# Mutating an antibody Fv against N-acetylglutamate synthase

The binder covers a patch of beta strands and adjoining loops on N-acetylglutamate synthase. The strands present tyrosine and histidine rings among long charged side chains, while one loop offers a methionine and an aspartate. All structures here are modeled, so every effect on binding is a prediction, not a measurement.

Target sequence: MNYNNKKFKPVQNSENGETTEETIFEYKQIDNILTSEYKGGQIIKGHLIGLVDENGNIEMRYHQVNEKGQLMTGICYSKPEILENEKIRLHERWEWTSGDMSSGNSILEEL

Starting Fv: VH: QVQLQQSGPRLVRPSQTLSLTCAISGDSVTNTEYAWSWIRQSPSRGLEWLGRTFYTPIWWNDYAVSVKSRITVNPDTSRNQFTLQLNSVTPEDTALYYCARDPATTKKKKKPKVYWGQGTLVTVSS VL: QSALTQPASVSGSPGQSITISCTGTSSDVRLINRVSWYQQHPDKAPKVLLYEASKRASGVSSRFSGSKSGNTASLTISGLQAEDQADYHCSSRVNIATLVFGGGTKLTVL

Predicted starting complex, target first:
């Protein structure tokens, strides 16, 4: 699976997350390496880098500056679901590696 | 009240697969707040977390590095249970095996309700 | 990976206070912030006492308290009672996917 130039928006996130439906992720992918720059919700600016496996699963590291000026870091694991309209839904579990080090889940859908 | 009832063989031969079942009452294996784990205990290694399964709208598995190549934890929603399979066992896998329910994610301000099964002593011997 | 170290045994007299340590073998202090403590009586499954280093689980006596300093979490049992004689385990989540246990501590009440 190749995510290059695909855009995603959060449709669900745990209460301790910083994304909203206004946070748009545009993925870039070369071979199995995925990157994105993003902003919106509580996020002024964010970046992620990830590895895509043969099933389209993604292991990511991210860092971002939030509206309180804090530098936040985390780990995210993402699994794809192919919807009937052939768009992708991403199921995510994530953990802050900064701040309170809490974890959560989110769902993203392809635009 | 949540209860975890373990079952499975107590003697397994080397190179075979160890299989255990944990039946859940008072909760659902699809409860998104919790994960369903296997832990073992031996005199030489103490308590050792092996892995877990848990549900969001999809299933996830986490496995300890030491057993990752040999372990599978599967949910069974129709029977409301989850299983452990540990392949290619050796005598070093002899242990008291527990299943447990623990939180799937960190929740602020909410106390976890952790439950353990009573344990199953499994001997791996020829 | 990171490991948690506990003393093999501790002892105390009824009415005294005792402390059991749980020390991370790495400099990652996140391990100590997420420590849970379990009590295990002979032939019984472990029972959670504390989580997040110092928060008590439901139904746990205030005689059990937790603290942390540097790379060490501590369980303190005040007003020691005969029924406190048990094994005590610490655990922590190394990352979202991995949990580890300490080696366990046998508490003897003299």
């Amino acid at each position: 699976m190749n995510y290059n130039n695909k855009k995603f928006k959060p449709v669900q996130n745990s209460e301790n997350g910083e994304t909203t439906e206004e946070t748009i992720f545009e993925y870039k992918q070369i071979d199995n390496i995925l990157t994105s720059e993003y902003k919106g919700g509580q996020i002024i600016k964010g970046h992620l880098i990830g590895l895509v496996d043969e099933n389209g699963n993604i292991e990511m590291r991210y860092h971002q500056v939030n509206e309180k000026g804090q530098l936040m870091t985390g780990i995210c694991y993402s699994k794809p679901e192919i919807l009937e309209n052939e768009k992708i839904r991403l199921h995510e579990r994530w953990e802050w590696t900064s701040g309170d080090m809490s974890s959560g889940n989110s769902i993203l859908e392809e635009l | 009240q949540v209860q975890l009832q373990q079952s499975g063989p107590r003697l397994v031969r080397p190179s075979q697969t160890l299989s255990l079942t944990c039946a859940i009452s008072g909760d659902s294996v699809t409860n998104t707040e919790y994960a369903w784990s296997w832990i073992r205990q031996s005199p030489s290694r103490g308590l050792e977390w092996l892995g877990r399964t848990f549900y969001t709208p999809i299933w996830w598995n986490d496995y300890a590095v030491s057993v990752k190549s040999r372990i599978t934890v599967n949910p069974d929603t129709s029977r409301n249970q989850f299983t452990l399979q540990l392949n290619s066992v050796t005598p070093e896998d002899t242990a008291l095996y527990y299943c447990a329910r623990d939180p799937a994610t960190t929740k602020k301000k909410k106390k976890p309700k952790v439950y353990w099964g009573q344990g199953t002593l499994v001997t791996v011997s020829s | 990976q990171s490991a948690l170290t506990q003393p093999a045994s501790v002892s105390g007299s009824p009415g005294q206070s005792i402390t059991i340590s749980c020390t991370g073998t790495s400099s990652d202090v996140r391990l100590i912030n997420r420590v849970s403590w379990y009590q295990q009586h002979p032939d019984k499954a472990p029972k959670v006492l504390l989580y997040e280093a110092s928060k008590r689980a439901s139904g746990v006596s205030s005689r059990f308290s937790g603290s942390k300093s540097g790379n060490t979490a501590s369980l303190t049992i005040s007003g020691l009672q005969a029924e406190d004689q048990a094994d005590y385990h610490c655990s922590s989540r190394v990352n979202i996917a991995t949990l580890v246990f300490g080696g366990g501590t046998k508490l003897t009440v003299l």

Binder residues carry H: or L: for the heavy or light chain, and unprefixed residues belong to the target. Numbering runs sequentially along each chain. The parent is the best design so far.

Mutant 1. Changing P to G at position H:57 and T to S at position H:106 leaves the prediction level with the parent. In CDR-H2, glycine gives up most of proline's contact with H91. In CDR-H3, serine trades packing against S102 for more hydrogen bonding to S103, and H:K109 gains a salt bridge to E15. Gains and losses may cancel, and the parent stays.

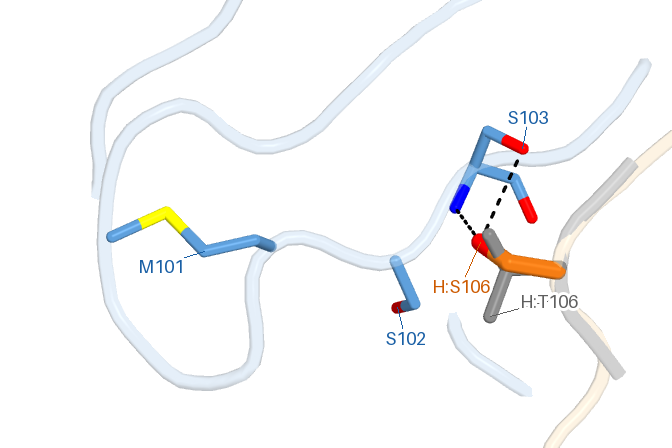
T to S at position H:106 beside M101, S102 and S103, with the old side chain gray, the new one orange and the target blue. Only one of the repeated predictions is pictured each time, with dashes for its possible hydrogen bonds; the description keeps to bonds found in a majority of the models.

Mutant 2. With I to F at position H:58 and W to V at position H:60, the design comes out far behind in the prediction. The parent's isoleucine rests on K79 and H91, and its tryptophan spans Y77, K79, H91 and R93. The mutant cannot be placed reliably on the target, so its contacts are unknown. Losing the broad indole ring is a plausible cause, though phenylalanine may contribute.

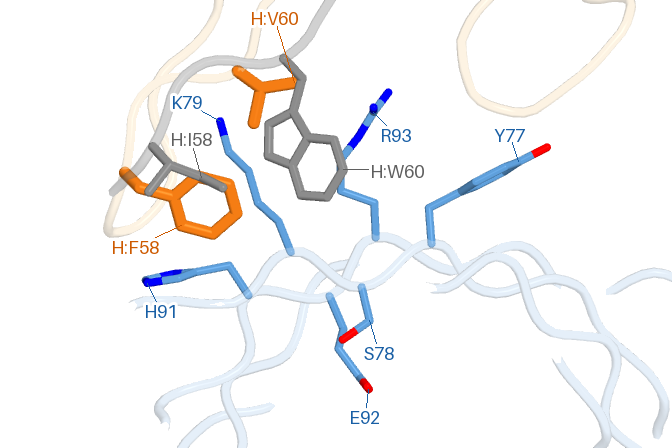
I to F at position H:58 and W to V at position H:60, with Y77, K79, H91 and R93.

Mutant 3. This combines R to D at position H:52, T to S at position H:106 and R to L at position L:30. The prediction is about even, so none is kept. Aspartate removes a positive charge near R93 but finds no lasting partner, while serine preserves threonine's contacts. Any electrostatic relief may be offset as L:30 loses its hold on M101 and H:P57 on H91.

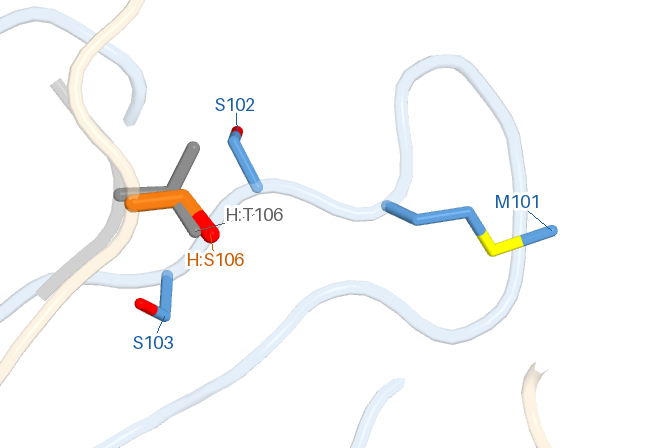
T to S at position H:106, shown with M101, S102 and S103.

Mutant 4. F to L at position H:54 and N to V at position L:33 come out ahead in the prediction, and both enter the parent. Leucine lies against R93, as phenylalanine does. In CDR-L1, valine settles against M101, which asparagine only grazes. A nonpolar partner for methionine may explain the gain, although neither mutation is tested alone. The gain comes despite losing H:P57's packing with H91 and the L:R34 salt bridge to E95.

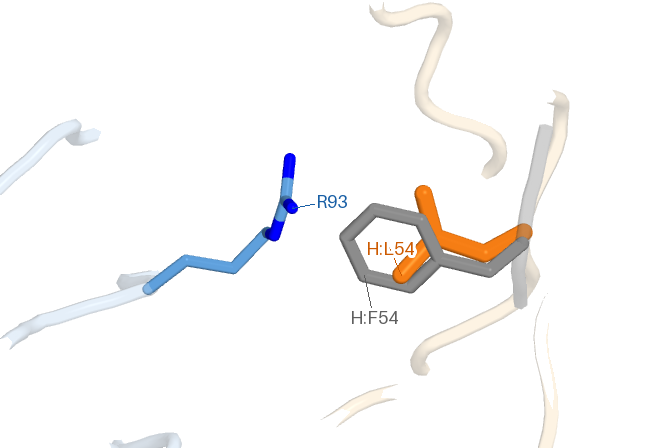
F to L at position H:54 next to R93.

Mutant 5. The pairing of W to E at position H:60 with R to N at position L:30 falls far behind in the prediction. Glutamate forms a salt bridge with R93 but abandons Y77, K79 and H91. Asparagine scarcely reaches T97 and M101, where the parent's arginine rests. A charge pair seems a poor exchange for so much covered surface.

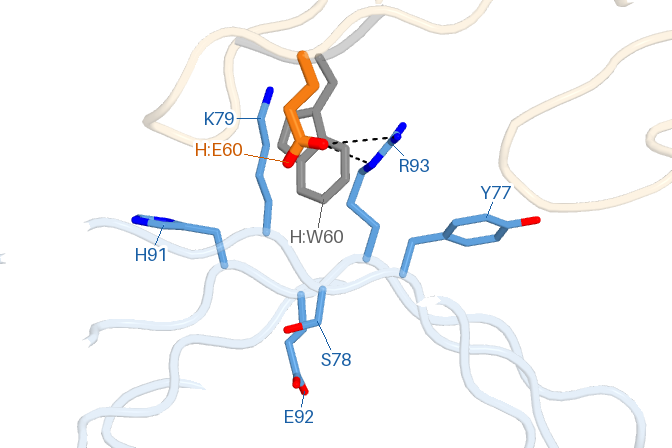
W to E at position H:60, with Y77, K79, H91 and R93.

Mutant 6. L to E at position H:54 and T to N at position H:56 put the design behind in the prediction. Glutamate replaces leucine's packing against R93 with a salt bridge, and asparagine hydrogen-bonds to N105, which threonine only brushes. Meanwhile, CDR-H3 loses packing with G104 and hydrogen bonds to S103. The new polar contacts may not repay those losses and the cost of shedding water.

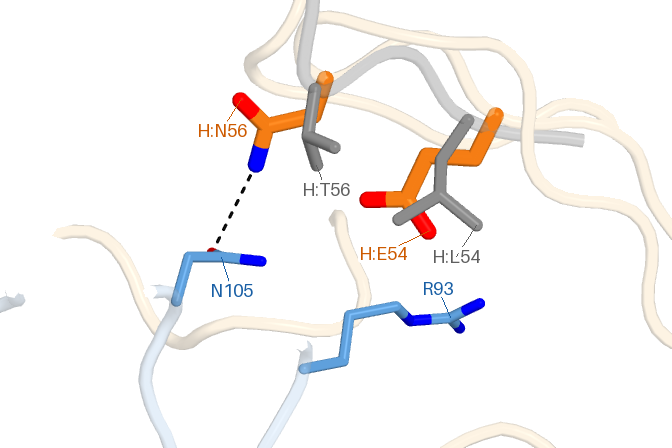
L to E at position H:54 and T to N at position H:56, with R93 and N105.

Mutant 7. Here L to Y at position H:54 joins I to D at position H:58 and T to S at position H:106. Together they come out far behind in the prediction. Tyrosine hydrogen-bonds to R93 and aspartate pairs with K79, each replacing nonpolar packing, while L:I96 loosens from R93 and W94. Serine keeps the bonds to S103 and appears in two level mutants, so suspicion falls on the other mutations.

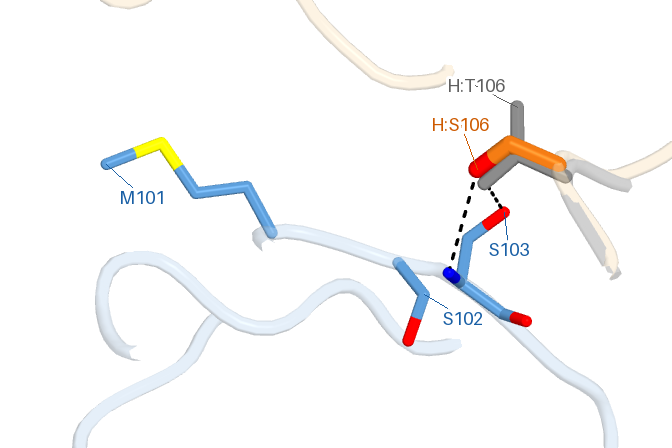
T to S at position H:106 alongside M101, S102 and S103.

Mutant 8. Introducing T to F at position H:56 and P to F at position H:57 leaves the design far behind in the prediction. The original residues only skim the target, whereas the new rings lean on N105, Q12 and I107. H:T106 loses a hydrogen bond to the S103 backbone, but the contacts do not explain so large a drop. Adjacent bulky rings may strain CDR-H2.

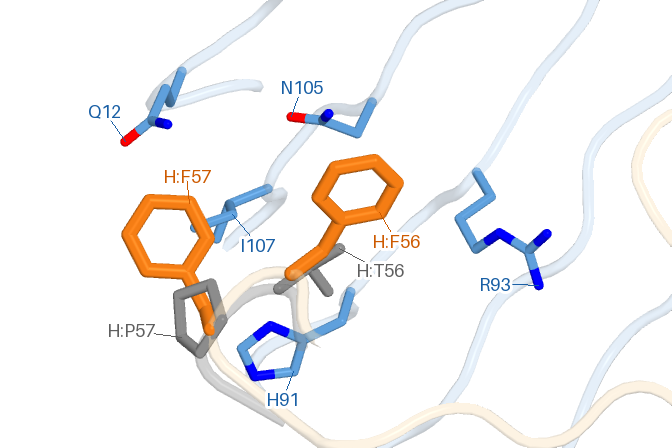
T to F at position H:56 and P to F at position H:57, with Q12, H91, N105 and I107.

Mutant 9. The prediction places P to L at position H:57 with W to N at position H:60 behind the parent. Leucine stays as peripheral as proline, while asparagine retains only R93 from tryptophan's footprint. H:L54 also leaves R93, and H:K108 loses its salt bridge to D100. Every replacement of the tryptophan so far accompanies a setback, suggesting that its broad face matters.

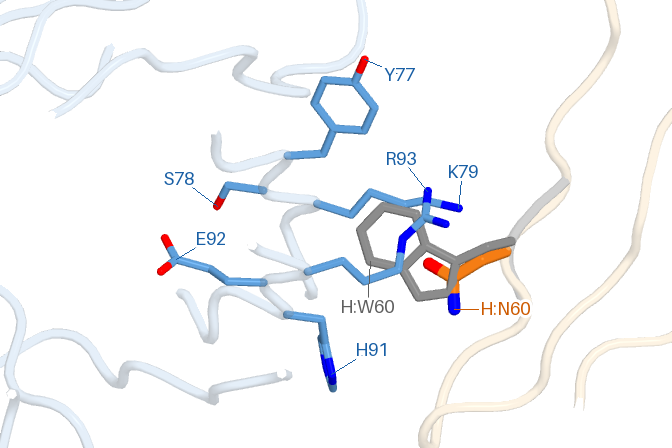
W to N at position H:60, with Y77, K79, H91 and R93.

Mutant 10. R to N at position H:52 and N to K at position L:95 finish level in the prediction, and the parent is unchanged. Asparagine removes the like charge near R93 without making a stable contact. Lysine merely brushes Y77 as well as E95. As in mutant 3, removing the apparent repulsion brings no evident benefit.

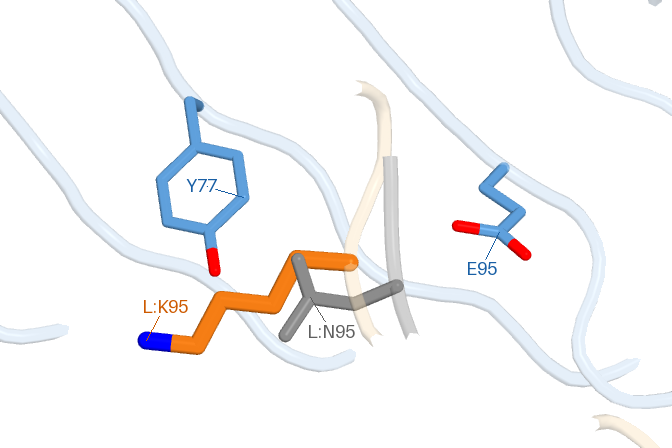
N to K at position L:95 near Y77 and E95.

Mutant 11. Carrying I to K at position H:58 and K to R at position H:108, this design comes out behind in the prediction. Lysine still lies against K79 and H91, and arginine keeps the salt bridge to D100, though with less packing. These small differences explain little, but a new positive charge beside K79 may be unfavorable.

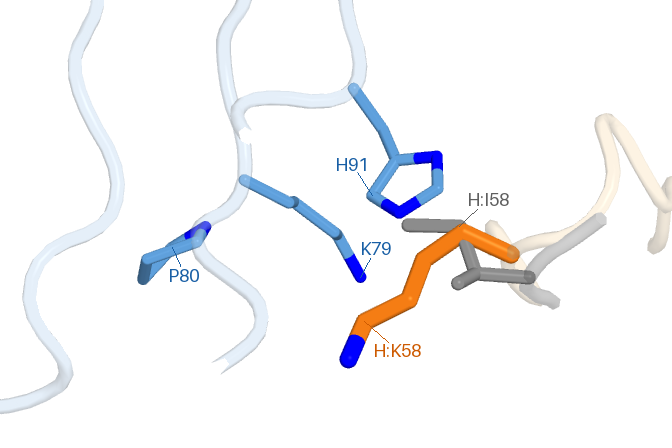
I to K at position H:58, with K79, P80 and H91.

Mutant 12. R to V at position L:34 and I to F at position L:96 land behind the parent in the prediction. Either residue at L:34 only grazes M101. Phenylalanine covers Y77, R93, W94 and E95 as isoleucine does, but loses the backbone hydrogen bond to R93. Mutant 10 loses that bond and stays level, so the ring's shape or the missing arginine may matter more.

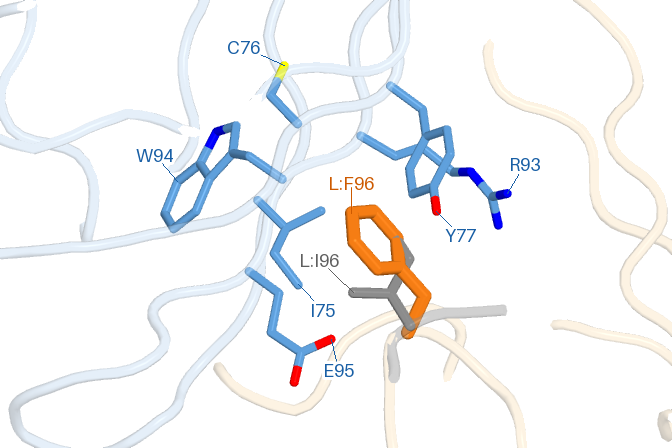
I to F at position L:96, with Y77, R93, W94 and E95.

Mutant 13. After L to Y at position H:54 and I to T at position L:96, the design comes out behind in the prediction. Tyrosine again swaps packing for a hydrogen bond to R93. Threonine keeps the backbone bond to E95 but none of isoleucine's other contacts. It is probably too small and polar to cover this patch.

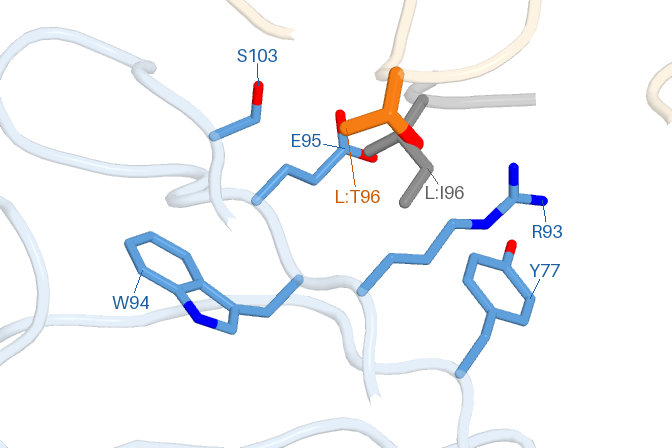
I to T at position L:96, with Y77, R93, W94 and E95.

Mutant 14. The mutations are P to G at position H:57, N to T at position L:95 and A to R at position L:97. They come out ahead in the prediction, and all carry forward. Glycine and threonine touch the target only lightly, but arginine reaches Y77 where alanine has no lasting contact. That packing may outweigh its nearness to the positive R93. Credit is uncertain, because H:T56 also settles onto R93 and L:R34 regains its salt bridge to E95, while H:K108 loses its own to D100.

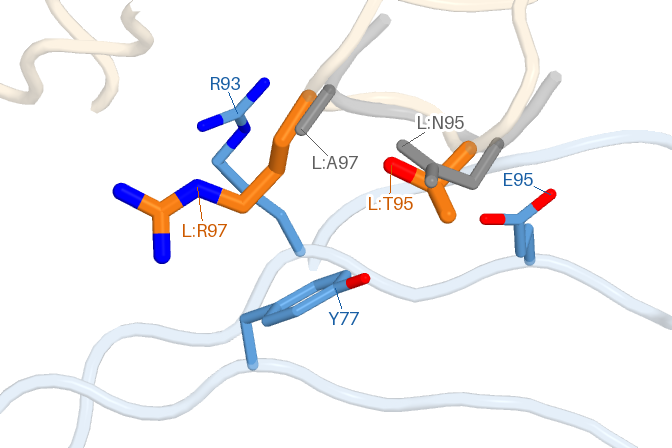
A to R at position L:97 and N to T at position L:95, with Y77, R93 and E95.

Mutant 15. T to I at position H:106 and R to L at position L:30 move the design ahead in the prediction, and both are kept. Isoleucine stays against S102 and exchanges threonine's side-chain hydrogen bond to S103 for one between the backbones. Leucine keeps M101 but releases T97, and L:R34 gains a hydrogen bond to the M101 backbone. The same leucine appears in the level mutant 3, hinting that isoleucine matters, although the backgrounds differ.

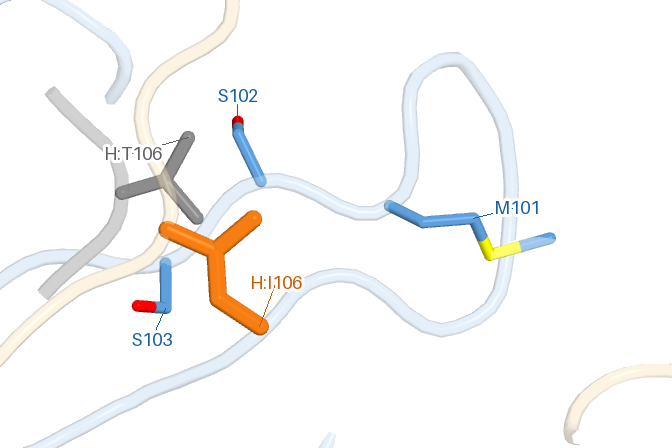
T to I at position H:106, with M101, S102 and S103.

Mutant 15 is the best design overall and comes out far ahead of the start in the prediction, with a confidently modeled interface. It accumulates the mutations of mutants 4, 14 and 15.

Final Fv: VH: QVQLQQSGPRLVRPSQTLSLTCAISGDSVTNTEYAWSWIRQSPSRGLEWLGRTLYTGIWWNDYAVSVKSRITVNPDTSRNQFTLQLNSVTPEDTALYYCARDPATIKKKKKPKVYWGQGTLVTVSS VL: QSALTQPASVSGSPGQSITISCTGTSSDVLLIVRVSWYQQHPDKAPKVLLYEASKRASGVSSRFSGSKSGNTASLTISGLQAEDQADYHCSSRVTIRTLVFGGGTKLTVL

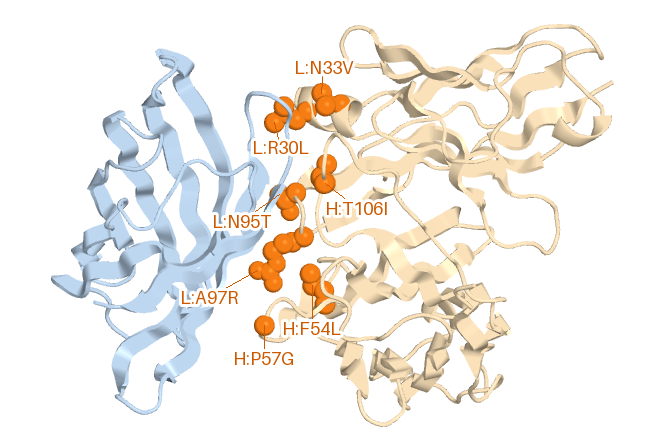
The whole final complex, with the target pale blue, the binder pale orange and side chains that differ from the start as orange spheres.

Against this target, the predictions favor nonpolar cover for the strands: a broad tryptophan at H:60 across Y77, K79, H91 and R93, and branched aliphatic side chains at H:54, H:58 and L:96. Lysine and arginine have long hydrocarbon stems, which may explain why a charged surface suits such partners. Around M101, the favored residues are leucine at L:30 and valine at L:33. Isoleucine at H:106 accompanies backbone pairing with S103, and a long arginine at L:97 reaches Y77. Salt bridges from H:D62 to R93 and from L:R34 to E95 complement the packing.

The predictions argue against shrinking H:60, charging H:58, trading packing for polar contacts at H:54, placing rings at both H:56 and H:57, or making L:96 aromatic or polar. Because every mutant combines mutations, each of these preferences remains an inference.